# Mutational analysis of a nanobody directed at ZMYND11

The target is the SAMD1-like winged helix domain of mouse zinc finger MYND domain-containing protein 11 (ZMYND11).

Target sequence: KRRQADTKAIQHLWAAIEIIRNQKQIANIDRITKYMSRVHGMHPKETTRQLSLAVKDGLIVETLTVGCKGSKAGIEQ

Starting nanobody, numbered sequentially along the chain: EVQLVESGGGLVQPGGSLTLSCAASGFTISNYFMAWYRQAPGKKRELVAGINDIGKTLYMDSVKGRFTISRDNAKNSVYLQMNSLRAEDTAVYYCAARDISRPRMGYWGQGTLVTVSS

All structures and binding effects described here are computational predictions, not measurements.

## Trial 1: S101N + P103Y

Both mutations lie in the binder's CDR3, where S101 grazes target V61 and Q77, and P103 grazes target I17 and R21. With S101N + P103Y, binding is expected to stay level with the starting design, which remains the incumbent. Y103 packs against target I17, R21 and I60 and hydrogen-bonds to the V61 backbone. However, the binder shifts and its L47 and L58 lose contacts, which may offset the gain.

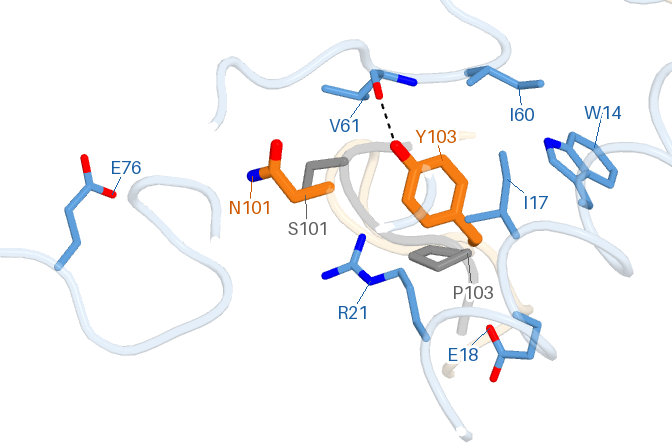
S101N + P103Y, with old side chains gray, new ones orange and target residues, including I17, R21, I60 and V61, blue. Each close-up shows one of several predicted models, with close polar atoms joined by dashes; a bond that most other predictions lack is treated as absent in the text.

## Trial 2: Y59L + S101R

Y59 in CDR2 lightly touches target Q4 and T7, as S101 does V61 and Q77. In silico, the affinity of Y59L + S101R declines relative to the incumbent. No reliable binding geometry emerges, so contacts cannot show which mutation is responsible.

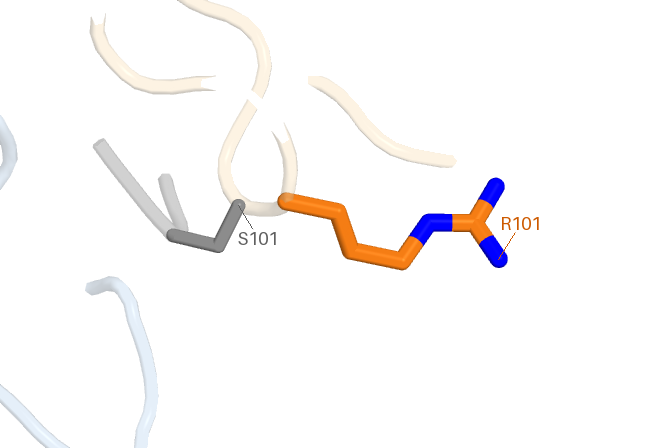
S101R, with the old binder overlaid on the new pose and no target residue close enough to draw.

## Trial 3: I100E

I100 in CDR3 rests against target G58 and L59. In the model, I100E renders the binder less sticky toward the target. The complex is not confidently placed, but a carboxylate may be costly to desolvate beside this largely nonpolar stretch of loop.

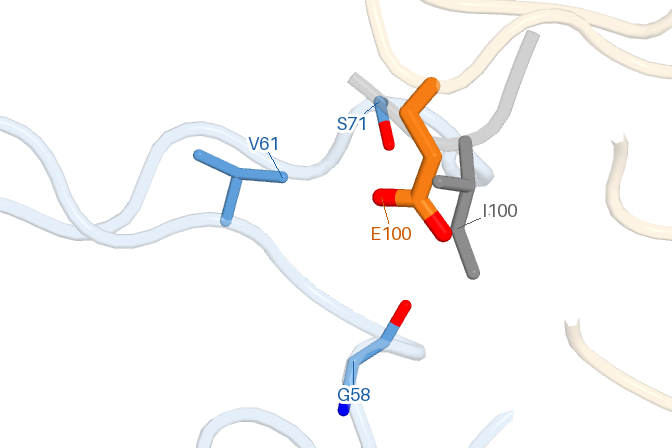
I100E with target G58, V61 and S71, the old binder overlaid on the new pose.

## Trial 4: R98K + P103Y

In CDR3, R98 lies against target W14, while P103 only brushes I17 and R21 on the same helix. With R98K + P103Y, binding is expected to increase, and this variant becomes the incumbent.

K98 keeps the contact with target W14, and binder M105 joins it. Y103 spans target W14, I17, E18, R21 and I60 and hydrogen-bonds to the V61 backbone. Its ring plausibly covers surface that proline cannot reach while its hydroxyl anchors to the loop. Because P103Y brings no net gain alongside S101N, however, tyrosine cannot take sole credit.

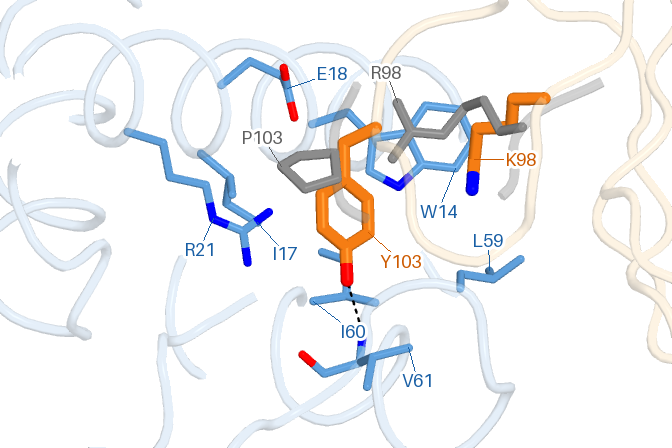
R98K + P103Y with target W14, I17, E18, R21, I60 and V61.

## Trial 5: F33I + I100W

F33 in CDR1 contacts target W14 and L59, and binder I100 now only grazes target V61. The computed affinity of F33I + I100W is on par with the incumbent, which is retained. I33 keeps both partners, and W100 spreads over target W14, L59, I60, V61, E76 and Q77. Yet the binder shifts, and its Y103 leaves target W14, I17 and E18, suggesting that one aromatic patch is traded for another.

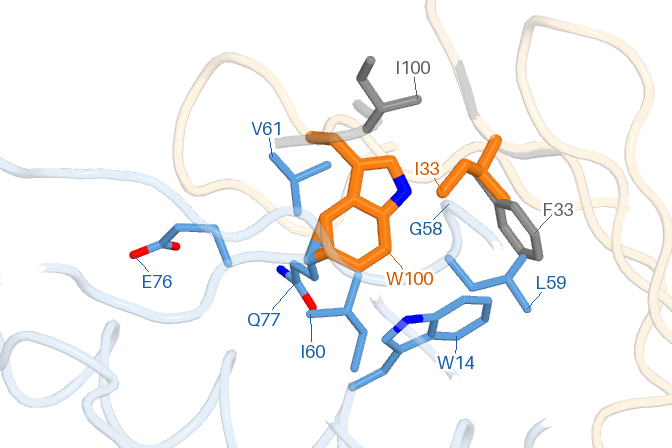
F33I + I100W with target W14, L59, I60, V61, E76 and Q77, the old binder overlaid on the new pose.

## Trial 6: N52F + Y103S

N52 in CDR2 hydrogen-bonds to the backbone of target D57, and binder Y103 bridges the target's helix and loop. N52F + Y103S is predicted to render the binder far less sticky. No dependable pose results, and either the lost hydrogen bonds, the lost ring or new bulk in CDR2 could contribute.

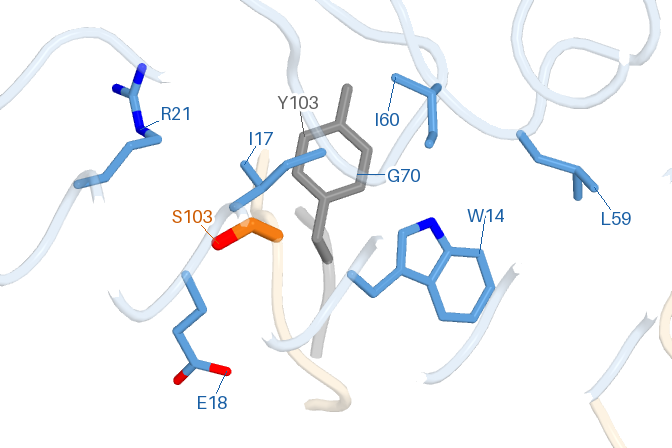
Y103S with target W14, I17, E18, R21 and I60.

## Trial 7: Y103S

This mutation alone removes the ring that lies across target W14, I17, E18, R21 and I60. With Y103S, binding is expected to decrease relative to the incumbent. Although the pose is uncertain, serine is probably too small to replace that packing. The larger decline in trial 6 suggests that N52F carries an additional penalty.

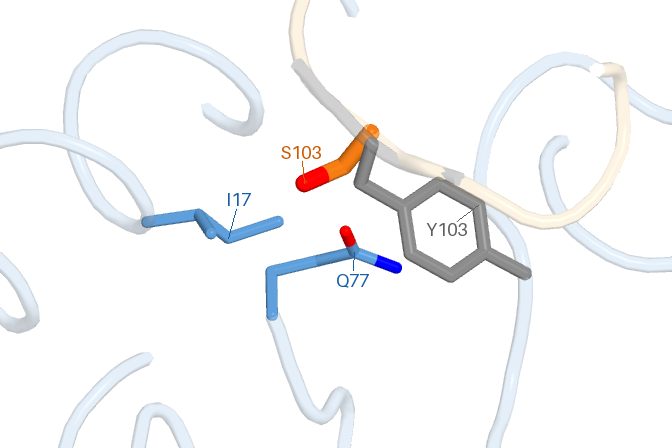
Y103S with target I17 and Q77, the old binder overlaid on the new pose.

## Trial 8: Y103L + G106A

Y103 links the target's W14 helix to I60 and V61, whereas G106, also in CDR3, has no stable partner. In silico, the affinity of Y103L + G106A declines. L103 retains target E18 and R21 but otherwise turns to S71, K72 and A73, and A106 stays out of contact. Hydrophobicity alone seems insufficient at position 103, although an effect of G106A cannot be excluded.

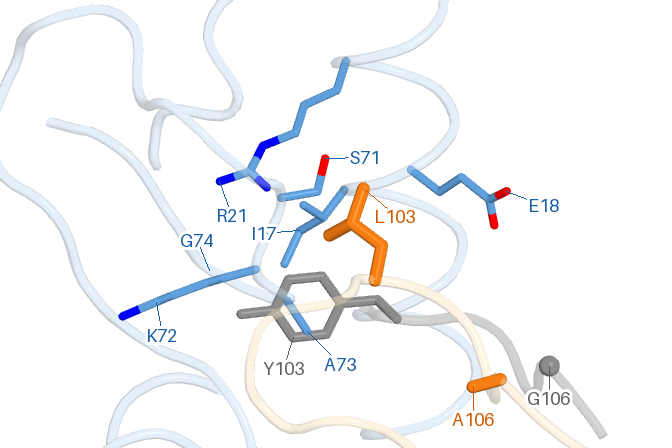
Y103L + G106A with target E18, R21, S71, K72 and A73.

## Trial 9: K98R + Y103I

Binder K98 and Y103 both touch target W14, with the tyrosine also reaching the V61 backbone. As modelled, K98R + Y103I renders the binder less sticky, and no convincing complex forms. Isoleucine lacks both the ring and the hydroxyl, a plausible cause that is not separated from the return to arginine.

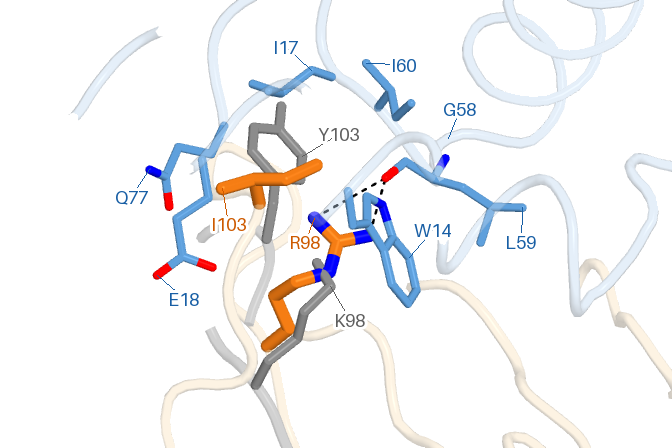
K98R + Y103I with target W14, I17, E18, L59 and I60.

## Trial 10: L58F

L58 in CDR2 sits against target Q4, T7 and L59. With L58F, binding is expected to stay level, so leucine is kept. F58 holds target Q4 and L59 and exchanges T7 for D57. The framework gains contacts with target Q11 while binder Y103 loses target E18 and R21, so the larger side chain appears merely to redistribute packing.

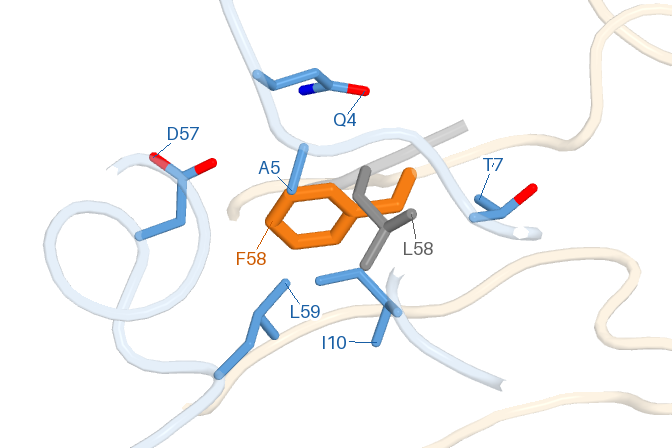
L58F with target Q4, T7, D57 and L59.

## Trial 11: T57Q

T57 in CDR2 hydrogen-bonds through its backbone to target Q4. The computed affinity of T57Q declines slightly. Q57 only skims Q4, and binder Y103 loses its hold on target I60 and V61. New polar contacts, including a salt bridge from binder D53 to target K72, may partly compensate.

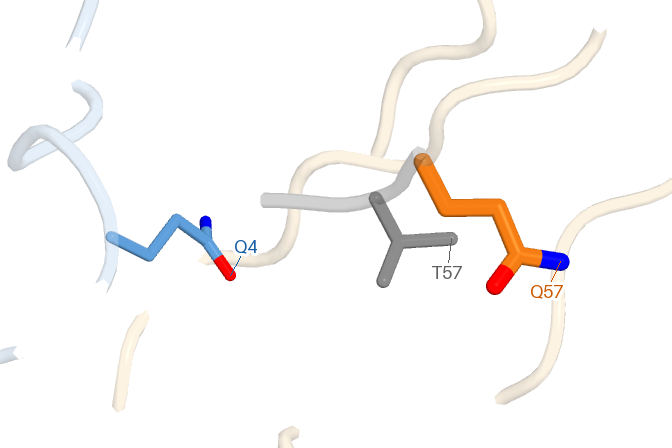
T57Q with target Q4.

## Trial 12: S101H + G106A

Neither CDR3 residue makes a persistent target contact in the incumbent. In the model, S101H + G106A renders the binder stickier, and both mutations are carried forward. H101 packs against target V61, while A106 remains unengaged. The imidazole plausibly extends the interface along the loop, but alanine may also restrain CDR3, and neither mutation is tested alone.

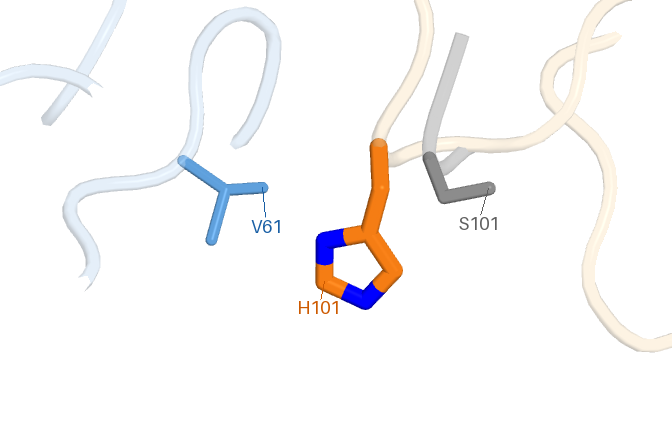
S101H with target V61.

## Trial 13: N52L

This mutation removes the CDR2 amide that bonds to the backbone of target D57. With N52L, binding is expected to stay level, and the incumbent stands. L52 brushes target D57, G58 and L59. Binder Y103 loses some contacts, while framework Y37 and R45 engage target Q11. The asparagine's hydrogen bond therefore appears replaceable.

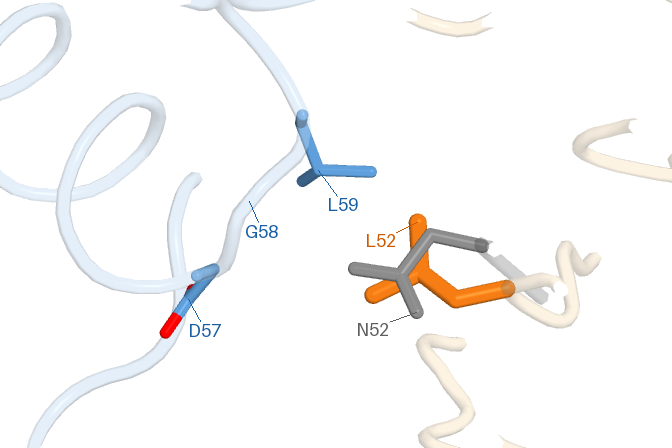
N52L with target D57, G58 and L59.

## Trial 14: K56S + Y103A

Binder K56 in CDR2 forms a salt bridge with target D57, and binder Y103 covers the patch between target W14 and V61. In silico, the affinity of K56S + Y103A declines sharply. S56 scarcely reaches D57, and A103 touches target W14, E18 and Q77 but loses I17, R21, I60 and V61. Weakening two separate anchors probably explains the size of the drop.

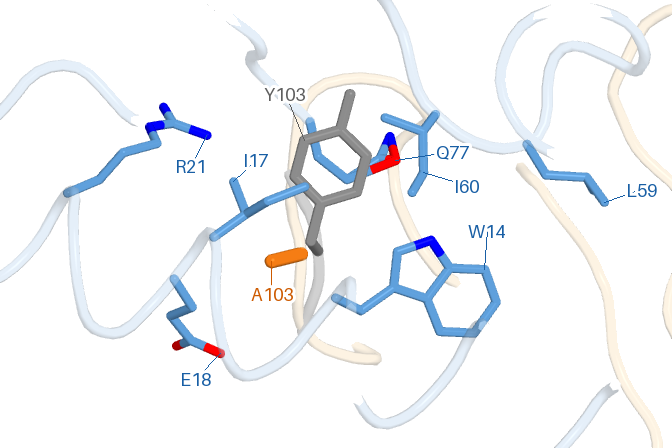
Y103A with target W14, I17, E18, R21, I60 and Q77.

## Trial 15: H101S + Y103G

Both CDR3 residues engage target V61, H101 by packing and Y103 by a hydrogen bond. H101S + Y103G is predicted to render the binder less sticky. The new residues hydrogen-bond through their backbones to target Q77, and G103 also to E18, but these bonds apparently cannot replace the packing of the rings.

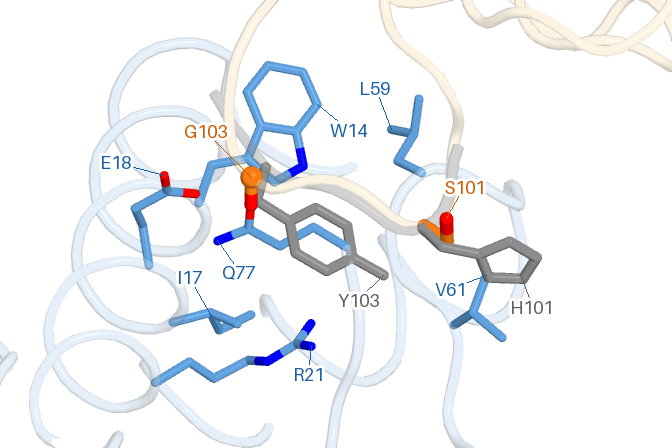
H101S + Y103G with target W14, E18, V61 and Q77.

## Trial 16: K98M + H101Y

In CDR3, K98 leans on target W14 and H101 on target V61. With K98M + H101Y, binding is expected to decrease greatly. No trustworthy pose is available to explain this. Losing a positive charge beside the tryptophan ring and crowding the valine are both possible causes.

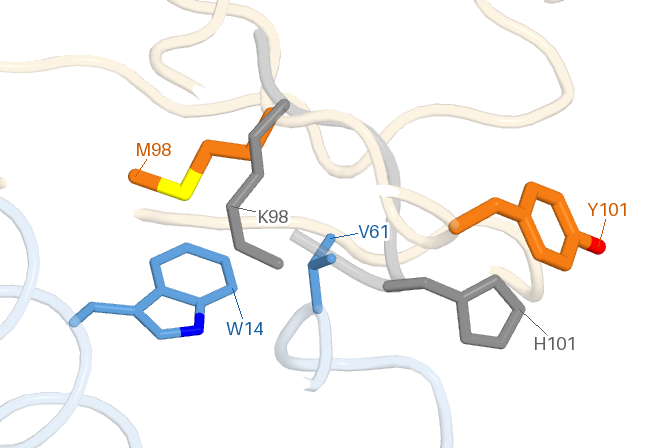
K98M + H101Y with target W14 and V61, the old binder overlaid on the new pose.

## Trial 17: N52S + L58T

In CDR2, N52 bonds to the target's D57 backbone, and L58 contacts target Q4, T7 and L59. The computed affinity of N52S + L58T declines steeply, and the binder's placement is uncertain. Since N52L and L58F are each tolerated, this region may depend on bulk that two small polar residues cannot supply.

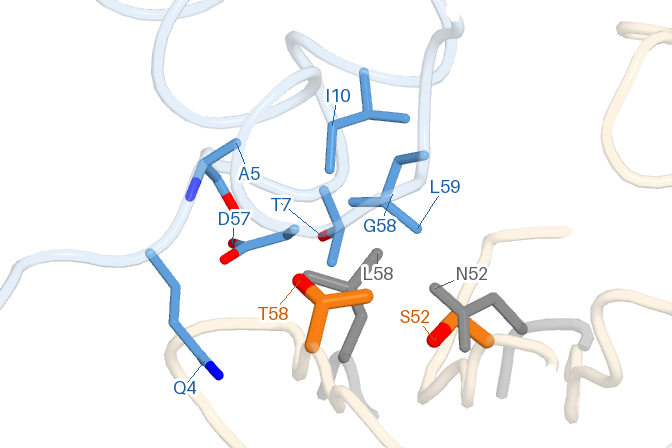
N52S + L58T with target Q4, T7, D57 and L59.

## Trial 18: I100T

I100 in CDR3 makes only glancing contact with target V61. In the model, I100T renders the binder stickier, and the variant becomes the incumbent. T100 has no stable partner, but binder R102 gains packing and a salt bridge with target E18. Binder Y103 exchanges target R21 for Q77, and binder N52 loses its hydrogen bond. The benefit seems indirect, perhaps because a small neutral residue lets CDR3 settle differently.

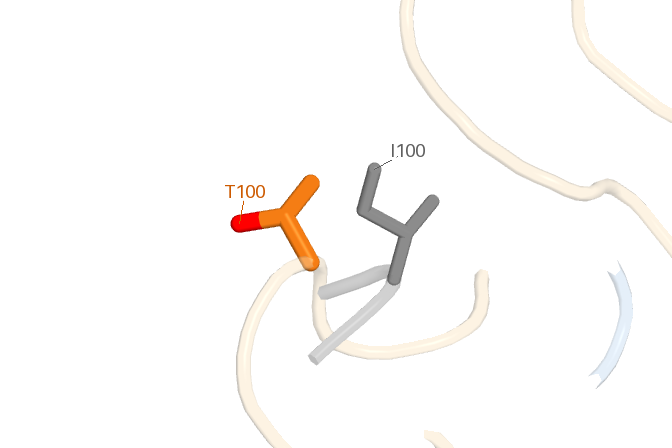
I100T, with no target residue close enough to draw.

## Trial 19: I54S

I54 in CDR2 has no lasting contact with the target. With I54S, binding is expected to decrease greatly. S54 is likewise unengaged, but binder K56 loses its packing and salt bridge with target D57, and binder L58 leaves target Q4, although other contacts form. Isoleucine may support the CDR2 conformation that presents those residues.

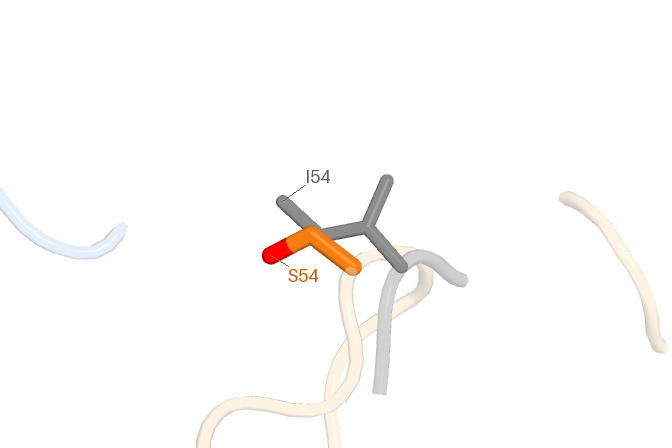
I54S, with no target residue close enough to draw.

## R98K + I100T + S101H + P103Y + G106A

The best design is the incumbent from trial 18, whose mutations all lie in CDR3. It is predicted to bind far better than the starting nanobody, with moderate confidence in the modelled interface.

Final sequence: EVQLVESGGGLVQPGGSLTLSCAASGFTISNYFMAWYRQAPGKKRELVAGINDIGKTLYMDSVKGRFTISRDNAKNSVYLQMNSLRAEDTAVYYCAAKDTHRYRMAYWGQGTLVTVSS

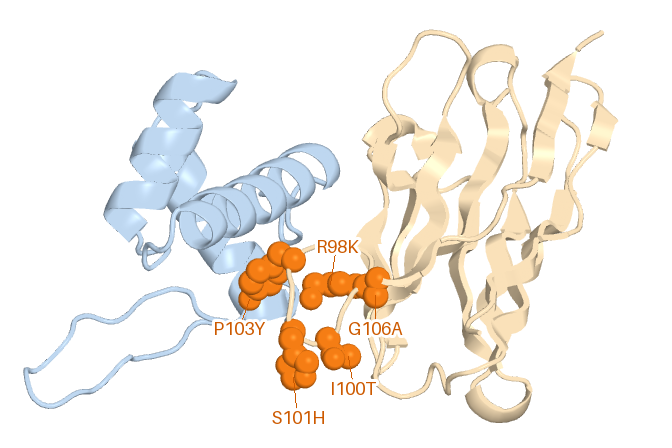
The final complex, with the target pale blue, the binder pale orange and side chains that differ from the start as orange spheres.

The predictions favor a binder whose CDR3 joins the target's W14 helix to the loop at I60 and V61. Tyrosine at binder position 103 does this with its ring and hydroxyl, and every variant replacing it fares worse, although only serine is tested alone. Binder F33, K98 and M105 surround target W14, and binder R102 pairs with target E18. Small, neutral threonine is preferred at position 100, while K98, H101 and A106 are supported only as members of paired mutations.

Outside CDR3, the favored design keeps a positive K56 against target D57, a T57 backbone bond to target Q4, and a sizeable hydrophobic residue at binder position 58. Framework Y37, L47 and M60 cover target T7 and Q11. The predictions argue against small or aliphatic residues at binder position 103, glutamate at 100, the combinations K98M + H101Y and N52S + L58T, and serine at 54, where isoleucine appears to matter without a steady contact of its own.